Side-chain replacements in a minibinder against a Gordonia cold shock domain protein

Target sequence: MPSTVGTVRVWHSEDGWGVLDSEATPGGAWAHFSEVVGDGFRSLTPGQEVEFEYEERAVDEYPYRANNIRGR

Starting binder sequence: NKREEFVEKMREILKDVKTDDFDDIKAAYKKNKEEVKKLLEEYSDEAEQFLKDNGIDVPVEKWSDNIIIGFLILIQRQALQ

A model of the two together, with the target as the first chain:
């Protein structure tokens, strides 16, 4: 699964999901908190730089789904 | 103890699921929605603490379907590891 570096567009902490932006994922990548890896913290902040794997698997209007999301 | 009981009961709901994929867990949740929500009510303190340990600080009575699915993914992921 290919990986890229991008930024968090929006994070809905009360619903556990958000959208990531990168040049590799035009239109946005849907990100569920369960895909955030790391020591016990599974939330992201808008503007945060992230590395993530992606697949073309649409969720609502977002053409990509993010996997193995790691904050930088 | 109550935490072990809670985890075991949730694992039983997921016993036929072979992955931790979001769509597979979502399908299992929807099939067992009433039972899952009943367990979350019965073990509310344990469920809240479980997700607080994972960076999600939302009262269990306010958990959306997406939060519940994520909780179940984390339960399943431990069993598959």
């Amino acid at each position: 699964m290919p990986s890229t570096v991008g930024t968090v567009r929006v994070w809905h902490s009360e619903d556990g999901w958000g959208v990531l932006d990168s040049e590799a994922t035009p239109g946005g990548a849907w990100a569920h908190f369960s895909e955030v890896v790391g020591d016990g913290f599974r939330s992201l902040t808008p503007g945060q730089e992230v590395e993530f794997e992606y697949e073309e698997r649409a969720v609502d209007e977002y053409p990509y789904r993010a996997n193995n999301i790691r904050g930088r | 103890n109550k935490r072990e009981e809670f985890v075991e009961k949730m694992r039983e709901i997921l016993k036929d699921v072979k992955t931790d994929d979001f769509d597979d867990i979502k399908a299992a949740y929807k099939k067992n929605k009433e039972e899952v929500k009943k367990l979350l009510e019965e073990y509310s303190d344990e469920a809240e603490q479980f997700l607080k340990d994972n960076g999600i600080d939302v009262p269990v009575e306010k958990w959306s379907d997406n939060i519940i699915i994520g909780f179940l993914i984390l339960i399943q992921r431990q069993a598959l590891q």

The target was a cold shock domain-containing protein from Gordonia, or possibly one domain of it. The 81-residue binder lay across the target's Trp30, His32, Phe33 and Ser34, a largely aromatic patch accompanied by the charged residues Asp15, Arg42, Arg57 and Arg65. All structures and binding effects here came from computation, not experiment. Each round made replacements in the parent sequence, meaning the best design up to that point, and was judged against it.

Round 1 made N66S in the binder's fourth helix, where the backbone of Asn66 had hydrogen-bonded to target His32. The variant was predicted to bind more tightly and became the parent sequence. Ser66 kept that bond and added side-chain hydrogen bonds to His32 and the backbone of target Asp15. Elsewhere, binder Asn54 and Gly55 gained backbone hydrogen bonds to target Arg42. Either set of new contacts may have contributed.

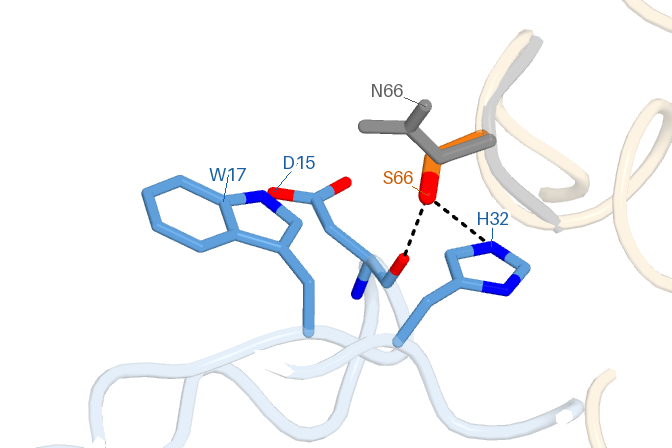
N66S is shown with the old side chain in gray, the new one in orange, and target Asp15, Trp17 and His32 in blue. Only one of the repeated predictions is pictured each time, with dashes for its possible hydrogen bonds; a bond that most other predictions lack is treated as absent in the text.

Round 2 tried I13L in the first helix, where binder Ile13 had no lasting contact with the target. Predicted binding was about the same, and the parent sequence was retained. Leucine also stayed out of the interface, so this exchange of similar hydrophobic side chains probably mattered little to the target.

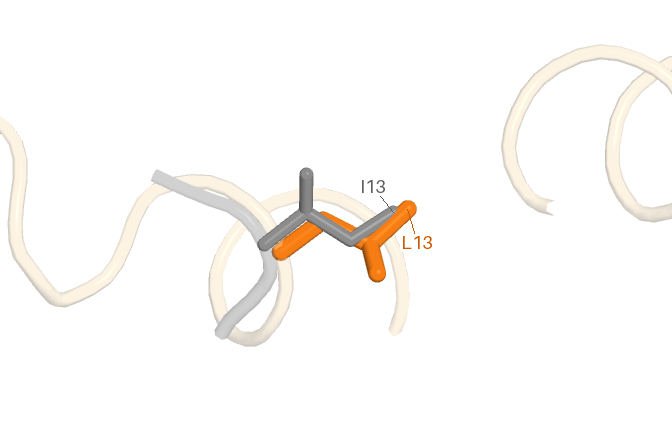
I13L is shown with no target residue near enough to draw.

In round 3, D21L/D23A replaced binder Asp21, a loop residue salt-bridged to target Arg57, and Asp23, which paired with target Arg57 and Arg65 from the second helix. This design was predicted to bind far more weakly. Neither new residue held a contact, and the backbone bonds to target Arg42 were rearranged. Removing the negative charge opposite the arginines was the likely cause, although this round could not apportion the loss between the positions.

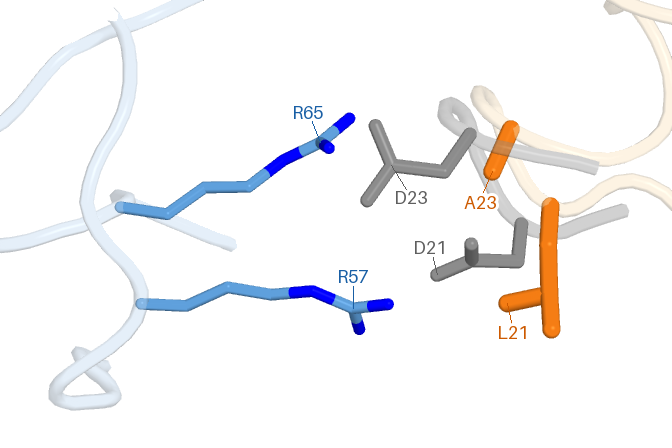
D21L/D23A is shown with target Arg57 and Arg65.

Round 4 made D23L alone, replacing the binder aspartate that bridged target Arg57 and Arg65. The model had it binding much more weakly. Leu23 only grazed those arginines. Leucine resembles aspartate in shape but has no carboxylate to pair with their guanidinium groups, which suggested that this position depended on charge.

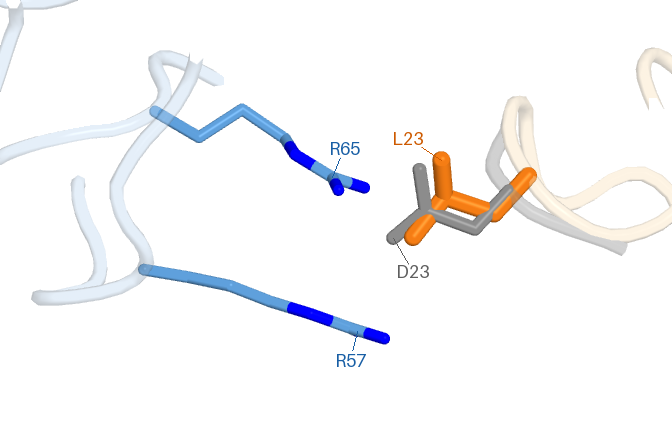
D23L appears beside target Arg57 and Arg65.

Round 5 combined D21H/S66F. In the parent sequence, Asp21 paired with target Arg57, and Ser66 hydrogen-bonded to target Asp15 and His32. The combination was predicted to bind far more weakly. His21 made no stable contact. Phe66 rested against target Trp17, Trp30 and His32 and kept the backbone bond, but the serine's side-chain bonds were gone and binder Leu51 left target Phe33. The new aromatic packing apparently could not offset the combined losses.

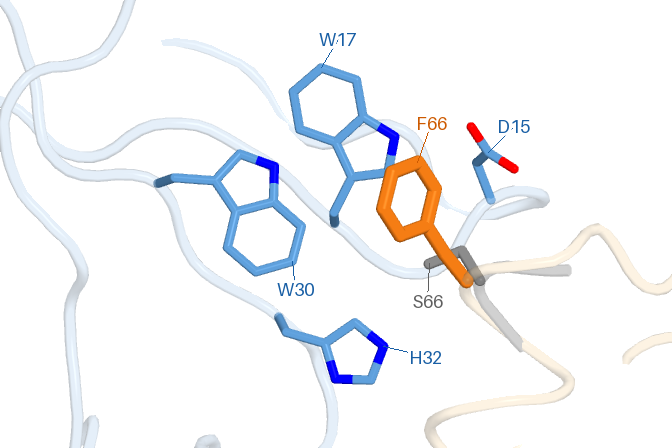
S66F is shown among target Asp15, Trp17, Trp30 and His32.

Round 6 changed two binder loop positions with I56D/S64Y. Ile56 had lain against target Phe33 and Arg42, while Ser64 had hydrogen-bonded to target Asp15. The variant was expected to bind much more weakly. It could not be placed reliably on the target, so its contacts offered no explanation. A charge beside the phenylalanine ring or a bulky tyrosine in place of serine could each have been costly.

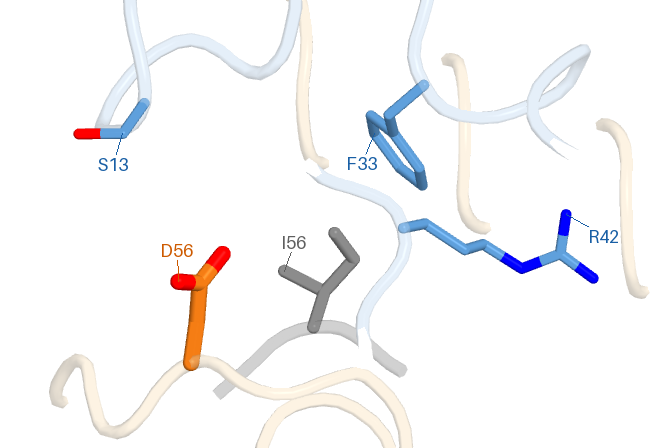
I56D is shown with the variant laid onto the parent sequence's pose, near target Ser13, Phe33 and Arg42.

Round 7 introduced S66L/G70T in the binder's fourth helix. Ser66 had bonded to target Asp15 and His32, and Gly70 had lightly brushed target His32, Phe33 and Ser34. The result was predicted to bind far more weakly. Leu66 met target Asp15 and Trp17, while Thr70 hydrogen-bonded to His32 and leaned on Phe33. The binder shifted, bringing its Val58 against target Glu14 but losing contacts from its Asp21, Leu51 and Asn54. Added bulk at either position may have displaced the helix.

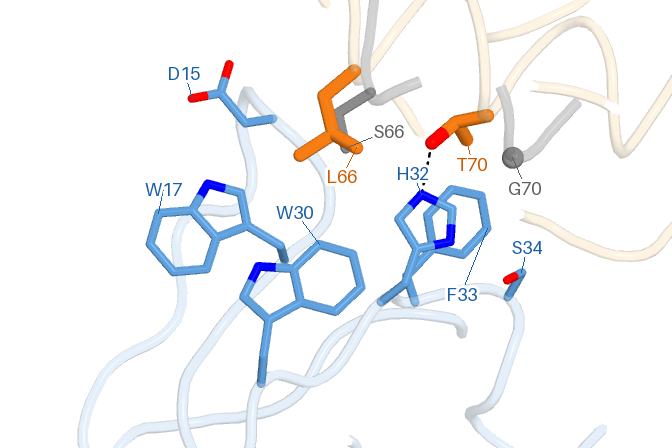
S66L/G70T is shown with target Asp15, Trp17, Trp30, His32, Phe33 and Ser34.

Round 8 tested D23L/R77P. Binder Asp23 had paired with target Arg57 and Arg65, and Arg77, in the fourth helix, had hydrogen-bonded to the backbone of target Ser34 while lying near the like charge of target Arg42. By prediction, the variant bound much more weakly. Leu23 scarcely reached the arginines, Pro77 held no contact, and binder Asp21 lost its salt bridge. Proline can disrupt a helix, but D23L had already been very costly alone, so the effect of R77P remained unclear.

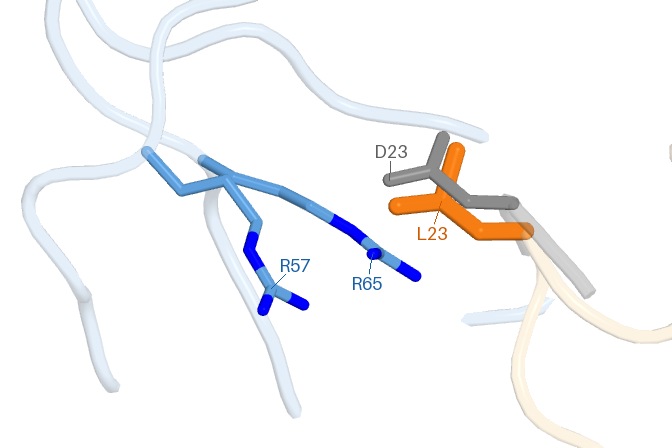
D23L is drawn with target Arg57 and Arg65.

Round 9 made L51I/S66E. Leu51, in the binder's third helix, had rested on target Phe33, and Ser66 had bonded to target Asp15 and His32. Predicted binding was essentially unchanged, and neither replacement was kept. Ile51 still met Phe33. Glu66 kept the backbone bond to His32 and lay against target Trp17, while binder Ser64 gained a bond to the Asp15 backbone. These contacts may have compensated for losing the hydroxyl, so serine was not the only workable residue at position 66.

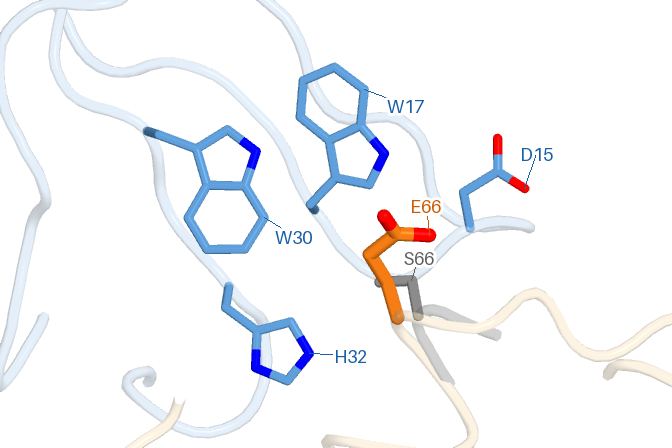
S66E appears with target Asp15, Trp17, Trp30 and His32.

In round 10, I73N replaced a fourth-helix isoleucine that sat against target Ser34. The binder was predicted to bind far more weakly. Asn73 still touched Ser34, but binder Asn54 and Gly55 lost their bonds to target Arg42, which now met binder Leu74. The local contact did not explain the drop. Asparagine, more polar and less suited to a helix, may have altered how this part of the binder settled.

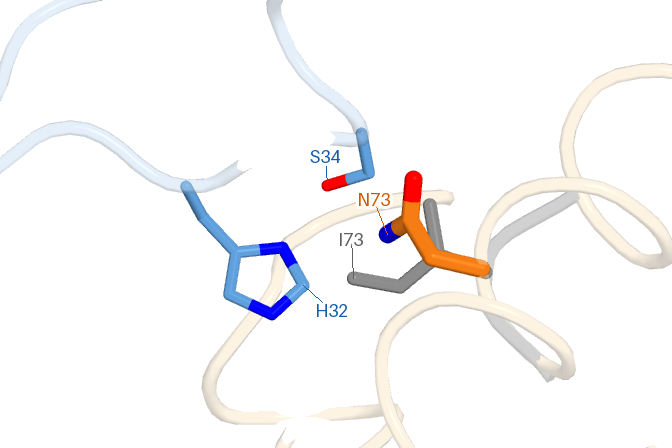
I73N is shown beside target His32 and Ser34.

Round 11 put G55W into a binder loop, where Gly55 had made a backbone-to-backbone hydrogen bond with target Arg42. The calculation had this variant binding much more weakly. Trp55 spread over target Ser13, Gly16, Phe33, Arg42 and Ser43 and bonded to the Arg42 backbone, but binder Ile56 lost its hold on Phe33 and Arg42. The large ring probably displaced its neighbour, and the loop may also have needed glycine's backbone freedom.

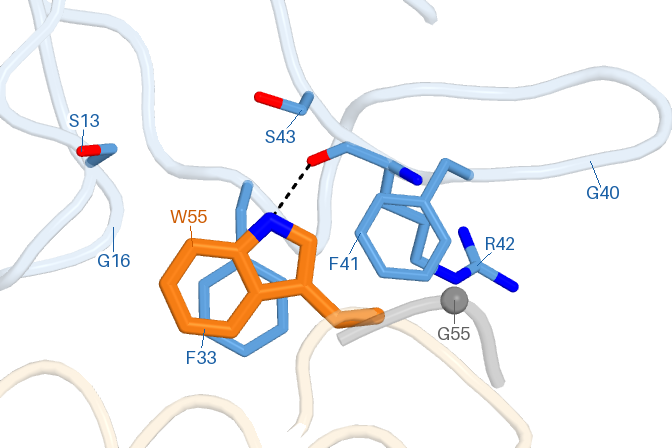
G55W is shown among target Ser13, Gly16, Phe33, Gly40, Phe41, Arg42 and Ser43.

Round 12 tried L51A/I56Q. Both original binder residues had packed against target Phe33, and Ile56 also against target Arg42. This design was predicted to bind far more weakly. Ala51 and Gln56 touched target Phe41 instead, and the binder lost its Asp21 salt bridge and its backbone bonds to Arg42. Stripping hydrophobic cover from Phe33 was a plausible cause, though neither replacement was tested alone.

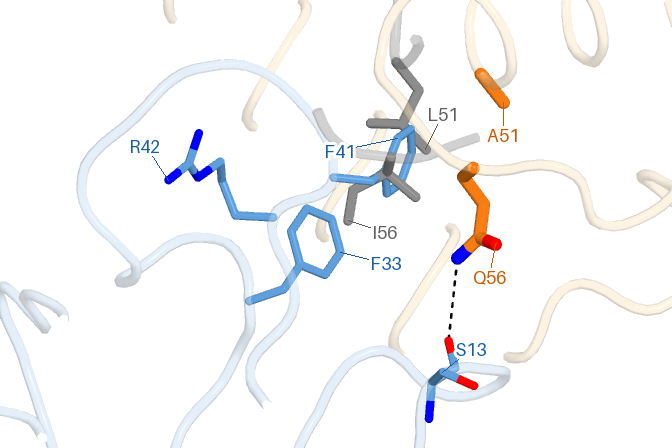
L51A/I56Q is drawn with target Ser13, Phe33, Phe41 and Arg42.

Round 13 made V58I at a binder loop position where valine had no persistent contact with the target. The variant was predicted to bind more tightly, and V58I joined N66S in the parent sequence. Ile58 packed against target Glu14. Its extra carbon probably supplied the reach to touch the target while preserving valine's branched, hydrophobic character.

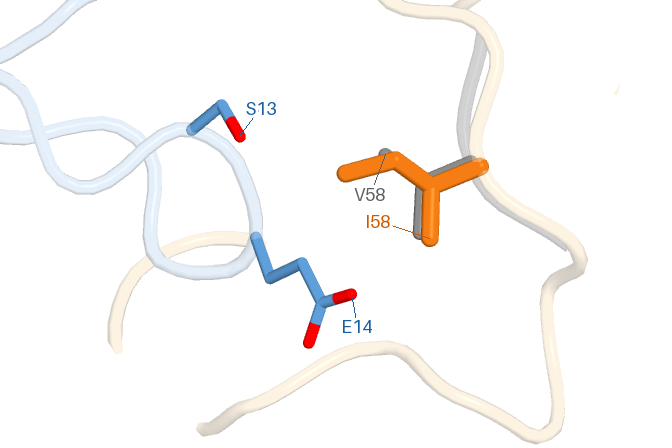
V58I is shown near target Ser13 and Glu14.

Round 14 tested D21W, replacing the binder loop aspartate that paired with target Arg57. It was expected to bind more weakly. Trp21 found no stable partner, and binder Arg77 lost a salt bridge to target Glu35 that was present in the parent sequence. The missing charge pairs likely explained the decline, which was milder than the one D23L had caused.

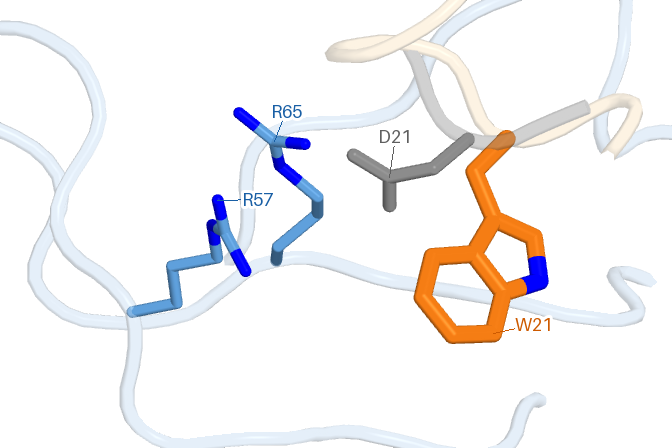
D21W appears with target Arg57 and Arg65.

Round 15 made F6L/R11L in the binder's first helix, where neither Phe6 nor Arg11 was in regular contact with the target. The design was predicted to bind more tightly, and both replacements were carried forward. Neither leucine engaged the target, so contacts did not explain the gain. An effect on the binder's own packing or helix stability was possible, but could not be assigned to either position.

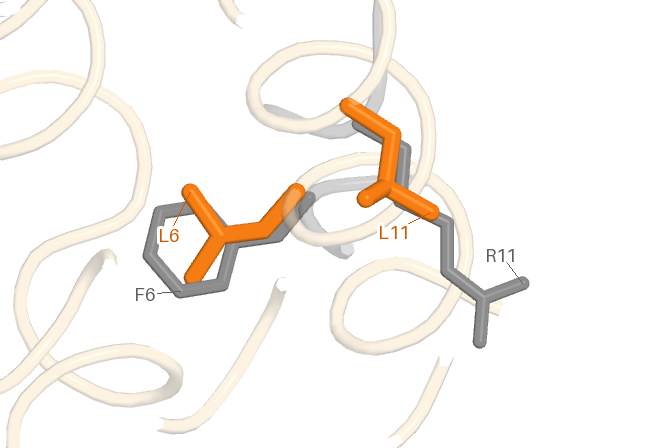
F6L/R11L is shown with no target residue close enough to include.

Round 16 placed I67E/L74E in the fourth helix. Binder Ile67 had packed against target Asp15 and Phe33, while Leu74 had only skimmed target Phe33 and Arg42. The variant was predicted to bind much more weakly and was not kept. Glu74 formed a salt bridge with Arg42. Glu67 bonded to the Asp15 backbone, but it left Phe33 and sat near Asp15's negative charge, and binder Arg77 lost its bridge to target Glu35. Repulsion and lost hydrophobic packing probably outweighed the new polar contacts.

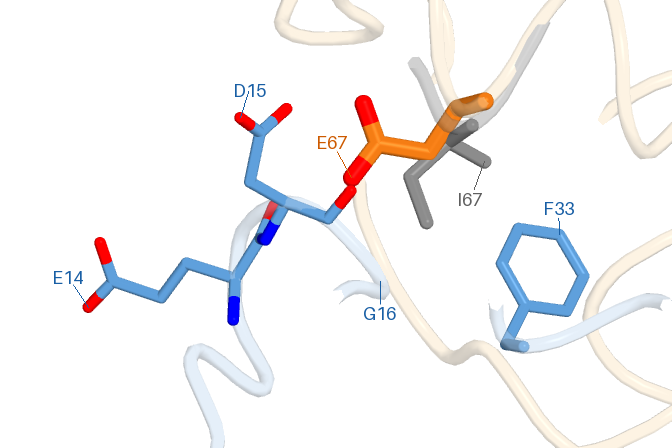
I67E is shown with target Glu14, Asp15, Gly16 and Phe33.

The best design overall carried F6L/R11L/V58I/N66S. It was predicted to bind far more tightly than the starting binder, and its interface was modelled with confidence.

Final binder sequence: NKREELVEKMLEILKDVKTDDFDDIKAAYKKNKEEVKKLLEEYSDEAEQFLKDNGIDIPVEKWSDSIIIGFLILIQRQALQ

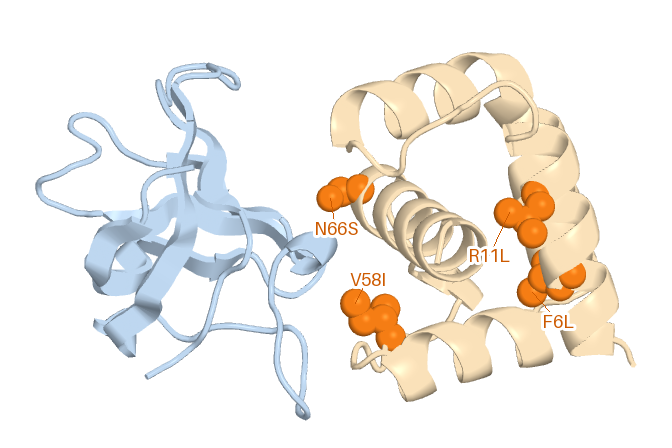
The whole final complex is shown with the target in pale blue, the binder in pale orange, and the side chains changed by F6L/R11L/V58I/N66S as orange spheres.

The predictions favored a binder that met target Arg57 and Arg65 with acidic side chains, above all Asp23 and also Asp21. They favored hydrophobic cover for target Phe33 from binder positions 51, 56 and 67, although those were only replaced alongside other positions. Isoleucine was preferred to asparagine at binder position 73, against target Ser34, and to valine at 58, against target Glu14. At binder position 66, serine's hydrogen bonding to target Asp15 and His32 suited the site, and glutamate was tolerated together with L51I. The best design also kept Gly55 against the backbone of target Arg42, Ser64 on target Asp15, Arg77 on target Ser34 and Glu35, and the never-varied Phe22 on target Trp30, His32 and Arg65.

The predictions disfavored removing the binder's aspartates at 21 and 23 or putting tryptophan at 55. They also went against combinations that placed polar or charged side chains around target Phe33, or larger residues at binder positions 66 and 70 together. Extra contacts generally did not help when they came at the expense of the existing packing and charge pairs.